Student: The binder covers a mostly helical, acidic surface of the target, with exposed hydrophobic side chains and a short loop alongside. The target is a TY-Chap C-terminal domain-containing protein from Gordonia: MEYRNQLESLMTLTAEQVDQACAGERINALVTLCYDEYLELRELAEEERANDADDRYAFYLQEASAWRDTARLLREIQAGGAATERAARSA

The starting design is an 89-residue minibinder: GSWRRFLRRRRFRGGTLEELAMEFIEFTVEVFLEDVRKAVENFVERIEEEGMSEEEALEELERELEDALDGFQKKVMRVLLFMEARRRQ

The two are predicted to dock like this:
């Protein structure tokens, strides 16, 4: 699994947060953090669009997308861990 | 979150791409300094209230400072990459 490299390439979570995610620790808290950032950045993007600030709008959308992609990866890590636990119990 | 502080501190709405980048970098520096201050507060608390040895507390401080720097560098890199992409348009 190359989740560490993918998380680091997004440049959102700190190194400690990436370590926690890859260890399967605090995934729900990290997902919540990502969605909070995403929602706030979407609100800022809407305000800039209303003000005709095209560059600022594009910036906030890029940042929002990075956090949403981070949340998606975290959910994939969480789902993979659950599947592994089910397989282990069946054996 | 932290973006609300950035919004409140904006002294200039609109402006050039370079002005946006500078405003964001200035905000990122402030976030970094806040992270450093918190790390130092944790260091003092670990020694004075938790009874941690000075050596262990210094190791924790170093780790927290390195993590704060990593976060800062990522934010700066992201805005610089955004600037480069926009200038090509």
């Amino acid at each position: 699994m190359e989740y560490r490299n993918q998380l680091e390439s997004l440049m959102t979570l700190t190194a400690e947060q990436v370590d926690q995610a890859c260890a399967g620790e605090r995934i729900n808290a990290l997902v919540t953090l990502c969605y909070d950032e995403y929602l706030e950045l979407r609100e800022l993007a809407e305000e800039e669009r209303a003000n005709d600030a095209d560059d600022r709008y594009a910036f906030y959308l890029q940042e929002a997308s990075a956090w949403r992609d981070t949340a998606r990866l975290l959910r994939e890590i969480q789902a993979g861990g659950a599947a592994t636990e089910r397989a282990a119990r069946s054996a | 979150g932290s973006w609300r502080r950035f919004l409140r501190r904006r002294r200039f709405r609109g402006g050039t791409l370079e002005e946006l980048a500078m405003e964001f970098i200035e905000f990122t520096v402030e976030v970094f300094l806040e992270d450093v201050r918190k790390a130092v507060e944790n260091f003092v608390e670990r020694i004075e209230e938790e009874g941690m040895s000075e050596e262990e507390a210094l190791e924790e401080l170093e780790r927290e400072l390195e993590d704060a720097l990593d976060g800062f560098q990522k934010k700066v890199m992201r805005v610089l990459l955004f600037m480069e992409a926009r200038r090509r348009q």

How do they fit together?

Tutor: Every structure and binding outcome here is computed, not measured. The binder's first helix lies against target E40 and L44, its second covers target F59, and its third reaches from F59 to the target loop around M11.

Student: Take W to L at position 3, T to S at position 16 and R to W at position 86 of the binder. Does this mutant bind more tightly than the start?

Tutor: Yes, it is predicted to, and it becomes the running best. Binder L3 gives up tryptophan's hydrogen bonds and its packing against target L41, F59 and Y60, while loop residue S16 only grazes target R56. Binder W86 trades salt bridges with target D54 and D55 for packing against D55 and A58, and binder L17 now reaches target F59. The new packing may outweigh the losses, but no single edit can take the credit.

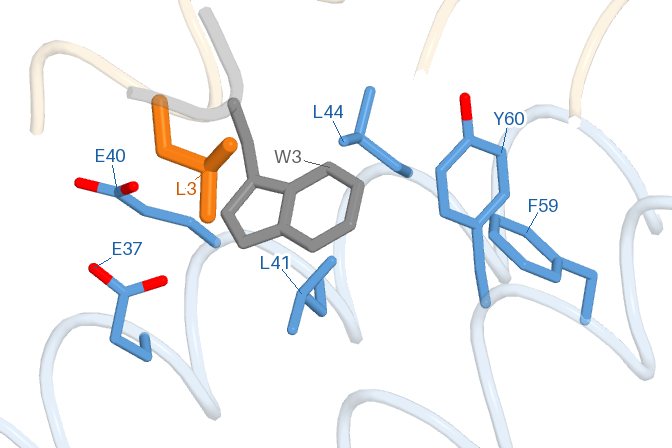
W to L at position 3 near target E40, F59 and Y60, with the old side chain gray, the new one orange and target residues blue. Only one of the repeated predictions is pictured each time, with dashes for its possible hydrogen bonds; the discussion ignores those that don't recur across predictions.

Student: Do G to Q at position 1, L to Y at position 17 and K to R at position 74 compromise recognition?

Tutor: Yes, predicted recognition is badly compromised, with no reliable bound arrangement, so only the old contacts offer clues. Binder G1 hydrogen-bonds through its backbone to target E40, and binder L17 rests on target D55 and F59. Binder K74 pairs with target E8 and hydrogen-bonds to the target's L13 backbone. Bulkier replacements may not fit.

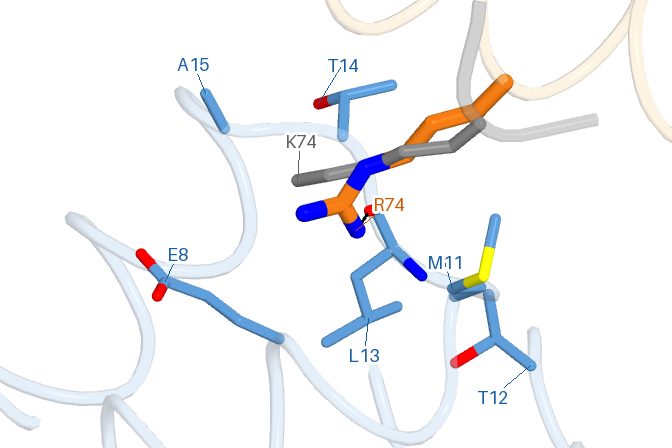
K to R at position 74, beside target E8, M11 and L13.

Student: Can L to W at position 3 with R to W at position 78 out-bind the running best?

Tutor: No, it falls far short in the prediction and finds no convincing placement. Binder R78 lies along target M11, hydrogen-bonds to its backbone and forms a salt bridge with target E63. Tryptophan cannot supply that charge. Since the starting design accommodates W3, position 78 is the likelier cause.

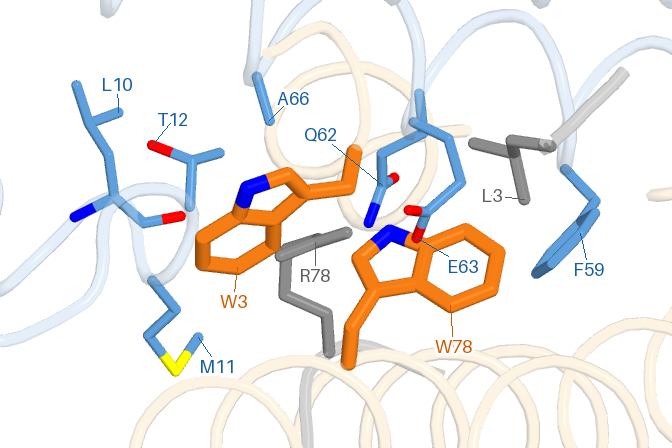
R to W at position 78 and L to W at position 3, overlaid on the earlier pose with target M11, F59 and E63.

Student: Are R to E at position 4, L to M at position 7 and K to M at position 74 bad news for binding?

Tutor: Yes, modelled binding suffers greatly, leaving the complex uncertain. Binder R4 and K74 form salt bridges with target E43 and E8, respectively, while binder L7 touches target L44. Reversing one positive charge and removing another probably suits this acidic surface poorly.

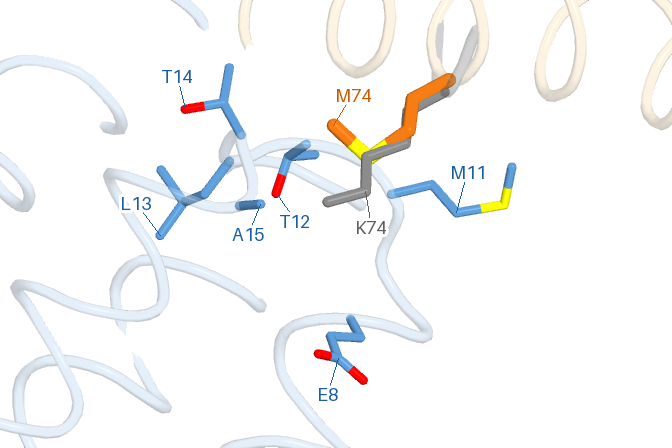
K to M at position 74, near target E8, M11 and L13.

Student: Does binding rise after G to K at position 1, G to E at position 14 and M to F at position 77?

Tutor: No, predicted binding stays about flat, so these edits are dropped. Binder position 1 loses its backbone hydrogen bond to target E40, position 14 loses a glancing contact with target R56, and binder F77 only brushes target M11, where methionine packs. These contacts seem to be peripheral.

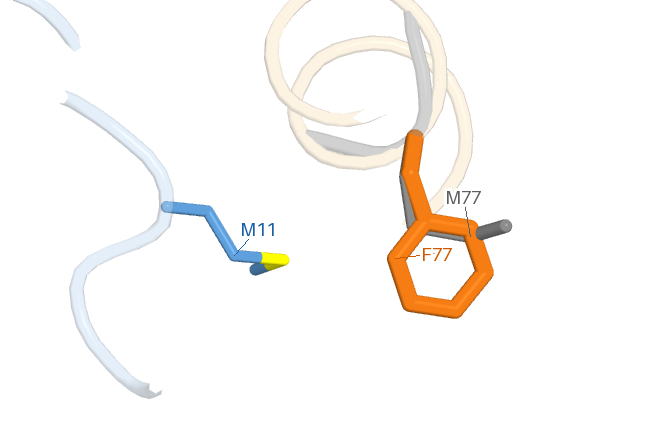
M to F at position 77, beside target M11.

Student: With L to I at position 7, D to A at position 70 and F to R at position 82, do we lose affinity?

Tutor: Yes, predicted affinity falls sharply, and no trustworthy pose remains. In the running best, binder L7 meets target L44, binder D70 hydrogen-bonds to the backbone of target A15, and binder F82 covers target A58, F59 and Q62. Alanine cannot make that hydrogen bond, though any of the edits could contribute.

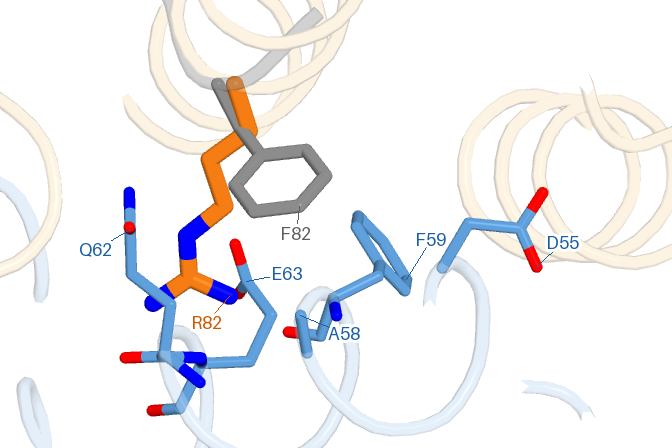
F to R at position 82, overlaid on the earlier pose near target A58, F59 and Q62.

Student: Do G to M at position 1, L to W at position 3 and R to G at position 11 give tighter binding?

Tutor: No, computed binding is far weaker, with the binder's placement unresolved. Glycine removes the salt bridge from binder R11 to target E47 and may loosen that binder loop. The larger residues at positions 1 and 3 might also crowd target E40.

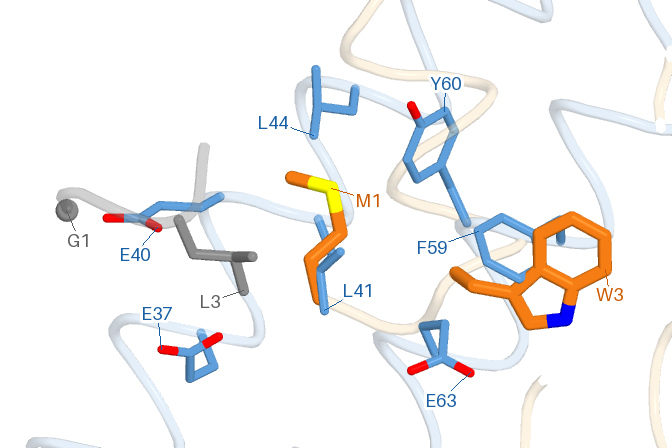
G to M at position 1 and L to W at position 3, overlaid on the earlier pose near target E37, E40 and L41.

Student: Does recognition suffer with D to T at position 67 and R to V at position 78?

Tutor: Yes, severely, in a prediction that offers no dependable complex. Binder D67 hydrogen-bonds to target T14 and the backbone of A15 and E16, as aspartate often does at the start of a helix. Threonine may do this poorly, and valine lacks the reach and charge that link binder R78 to target M11 and E63.

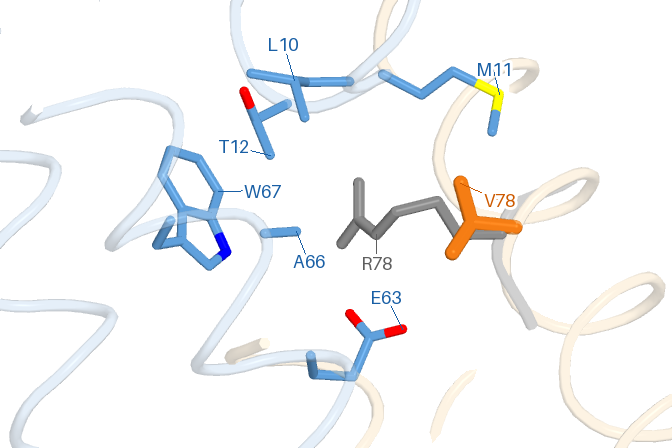
R to V at position 78, overlaid on the earlier pose near target M11 and E63.

Student: Can the mutant with R to H at position 4 and R to I at position 11 beat the running best?

Tutor: No, it is expected to fall far short, and its docking is unclear. These binder arginines pair with target E43 and E47. Histidine is shorter and mostly neutral, and isoleucine is nonpolar, so lost charge pairing is a plausible cause.

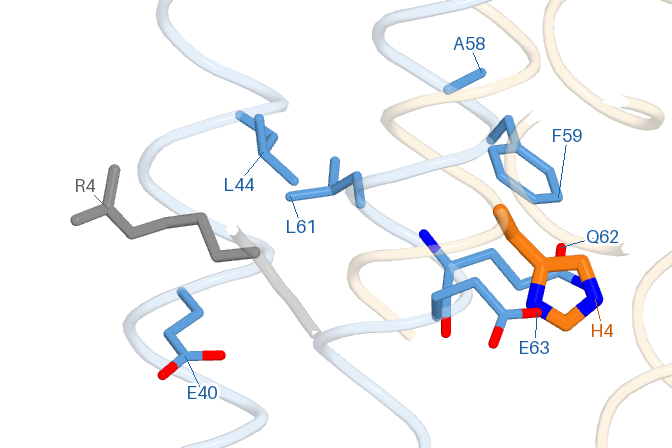
R to H at position 4, overlaid on the earlier pose with target E40, L44 and F59.

Student: Is it bad news to make R to Y at position 4, L to W at position 7 and D to N at position 70?

Tutor: Yes, predicted binding suffers heavily, without a settled pose. Tyrosine cannot keep binder R4's salt bridge to target E43, and tryptophan may crowd target L44. Asparagine removes a like charge near target E8, but may accept the hydrogen bond from the target's A15 backbone less well.

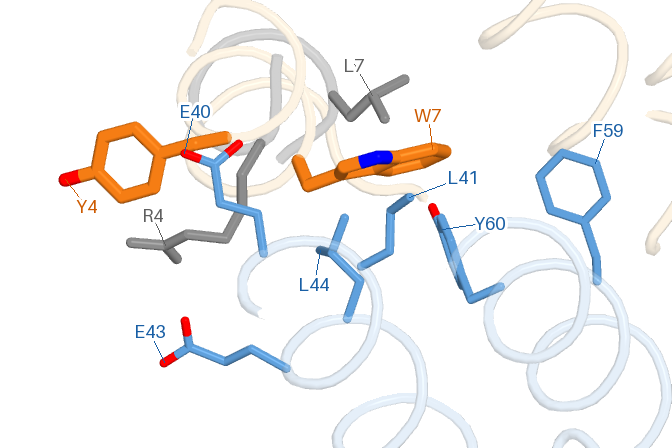
R to Y at position 4 and L to W at position 7, overlaid on the earlier pose near target E40, E43 and L44.

Student: Tell me whether binding rises after R to K at position 13, L to E at position 20 and K to Q at position 74.

Tutor: No, modelled binding falls steeply, and no clear interface emerges. Binder R13 has no lasting target contact, but binder L20 nestles against target R56, F59 and Y60, where burying a carboxylate is probably costly. Glutamine also forfeits binder K74's salt bridge with target E8.

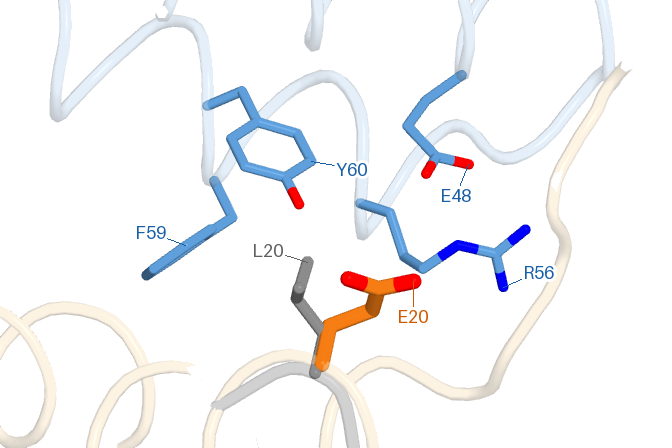
L to E at position 20, overlaid on the earlier pose near target R56, F59 and Y60.

Student: If we make R to Q at position 11, F to P at position 24 and K to R at position 74, do we lose affinity?

Tutor: Yes, expected affinity drops greatly, and the arrangement becomes doubtful. Proline removes the ring that binder F24 sets against target F59 and may distort the second helix. Binder R11's charge pairing with target E47 goes too, and arginine may not reproduce binder K74's fit against the target loop.

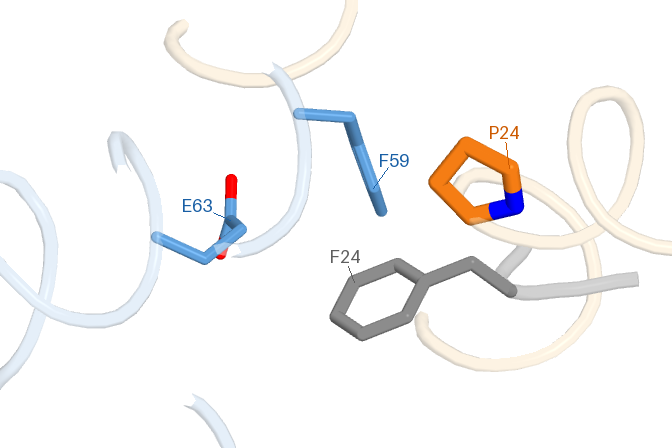
F to P at position 24, overlaid on the earlier pose near target F59 and E63.

Student: Does the mutant with L to M at position 7 and G to A at position 14 bind more tightly?

Tutor: Yes, it is predicted to bind more tightly, and both edits join the running best. Binder M7 skims target Y60 instead of packing against target L44, while binder A14, like the glycine, grazes target R56. Binder L3 gains packing on target L44 and a backbone hydrogen bond to target E40, suggesting that the first helix seats better.

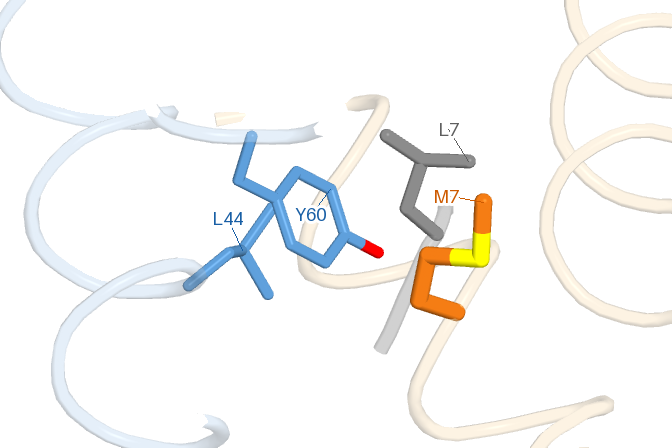
L to M at position 7, near target L44 and Y60.

Student: Do D to Y at position 67, K to Q at position 74 and R to V at position 78 compromise recognition?

Tutor: Yes, predicted recognition is far poorer, with no credible pose. All three original side chains hydrogen-bond to the target backbone between M11 and E16, and the basic pair also engages target E8 and E63. The edits probably dismantle this polar network.

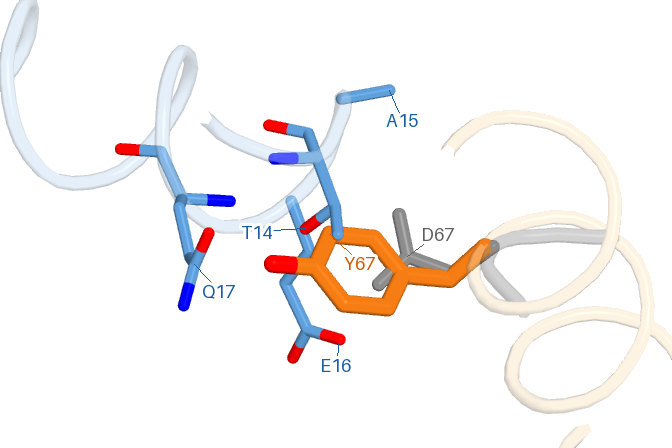
D to Y at position 67, overlaid on the earlier pose near target T14, A15 and E16.

Student: Can F to A at position 24 with T to Y at position 28 out-bind the running best?

Tutor: No, it is computed to fall far short and cannot be placed reliably. Alanine probably leaves a gap where binder F24 meets target F59. Binder T28 makes no persistent target contact, though a bulky tyrosine there could cause trouble of its own.

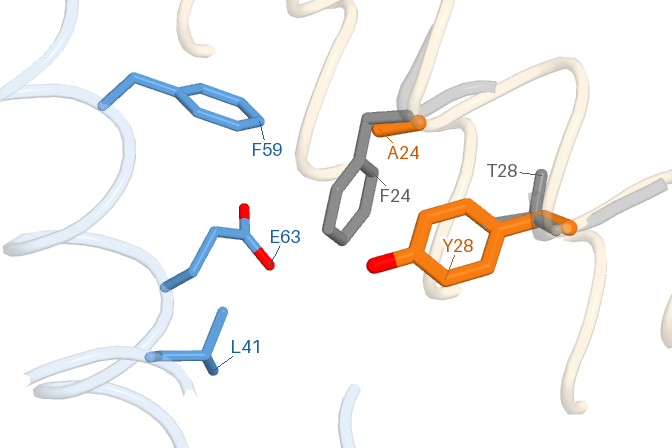
F to A at position 24 and T to Y at position 28, overlaid on the earlier pose near target L41, F59 and E63.

Student: Are F to N at position 24 and F to Y at position 82 bad news?

Tutor: Yes, predicted binding suffers badly, and the geometry is uncertain. Both binder phenylalanines contact target F59. Polar asparagine seems a poor substitute at position 24, consistent with the other mutants lacking that ring, although the added hydroxyl at position 82 may also matter.

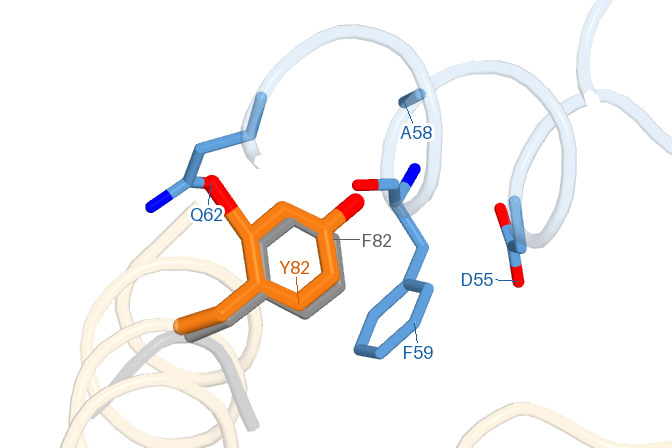
F to Y at position 82, near target A58, F59 and Q62.

Student: Does binding rise with R to E at position 5 and E to R at position 59?

Tutor: No, it stays about level in the prediction, and the running best stands. Neither binder position holds a target contact before or after, which may explain why charge reversals are tolerated. Binder R4 gains a salt bridge with target E47, without evident benefit.

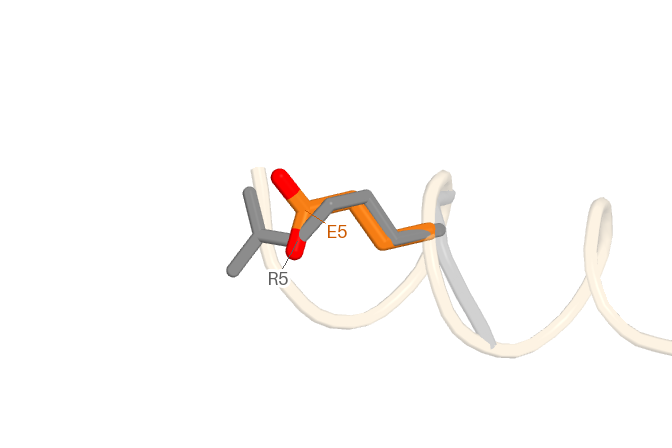
R to E at position 5, with no target residue close enough to draw.

Student: Do E to I at position 23 and E to R at position 45 cost us affinity?

Tutor: No, we gain predicted affinity, and this becomes the running best. Binder E23 no longer has its starting salt bridge to target R56, and neither second-helix position steadily contacts the target before or after these edits. Binder R4 swaps packing on target E40 for a salt bridge with target E47, but that bridge also appears in the previous tie. The contacts leave the gain unexplained; a more positive binder may simply suit this acidic target.

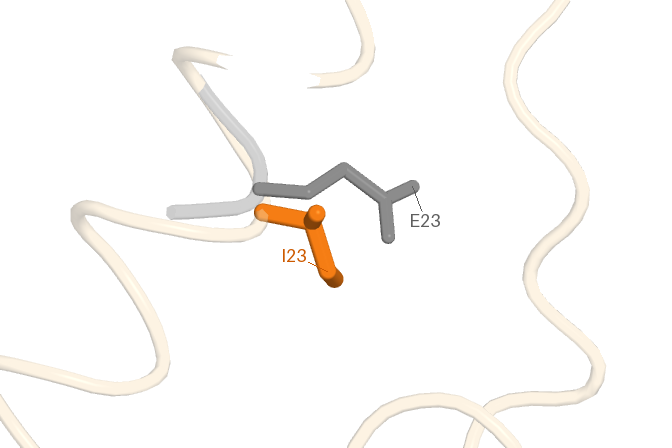
E to I at position 23, with no target residue near enough to show.

Student: Do L to Y at position 81 and F to N at position 82 tighten binding?

Tutor: No, predicted binding is essentially unchanged, so neither is kept. Binder Y81 loses leucine's contact with target M11, and binder N82 leaves target A58 and F59 but hydrogen-bonds to target Q62. Elsewhere in the binder, L20 and W86 lose some packing while L3 and R4 gain some. These shifts may cancel, and a ring at position 82 appears dispensable in this combination.

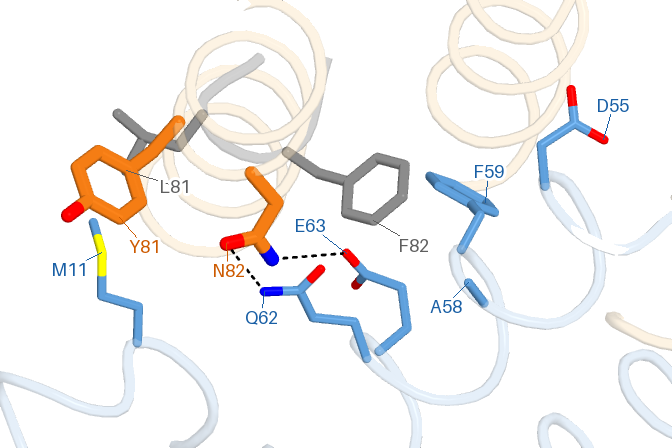
F to N at position 82 and L to Y at position 81, with target M11, F59 and Q62.

Student: Which design comes out best overall?

Tutor: The one that adds I23 and R45 to the earlier L3, S16, W86, M7 and A14. It is predicted to bind far better than the start, with a confidently modelled interface: GSLRRFMRRRRFRAGSLEELAMIFIEFTVEVFLEDVRKAVENFVRRIEEEGMSEEEALEELERELEDALDGFQKKVMRVLLFMEAWRRQ

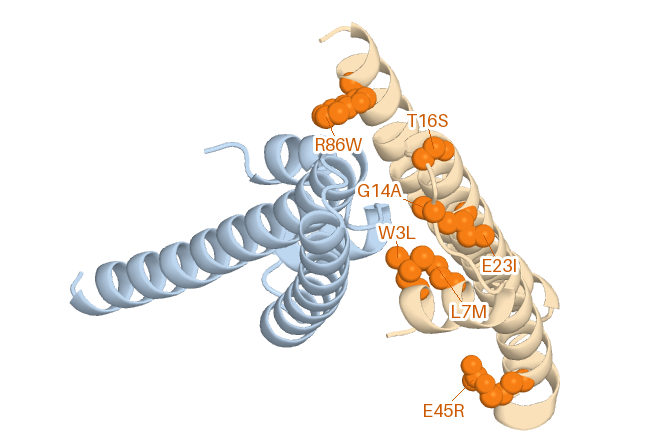
The whole final complex, with the target pale blue, the binder pale orange and side chains that differ from the start as orange spheres.

Student: What does this target want from a binder?

Tutor: The predictions favor hydrophobic side chains around target F59, supplied by binder L17, L20, F24 and V79, with binder W86 against target D55 and A58. Binder L3 and M7 cover target L44 in the final complex. Around that packing, they favor positive charges: binder R4 for target E43 and E47, K74 for target E8, and R78 for target E63, with arginine also kept at binder position 11. Binder D67 and D70 hydrogen-bond to the target backbone despite nearby acids, so not every negative charge should go.

Because the edits come in groups, individual roles remain inferences. Binder positions 77 and 81 look forgiving, while position 82 gives mixed results. The predictions argue against removing the interfacial basic residues, replacing those aspartates, putting a charge at position 20 or giving up the ring at position 24.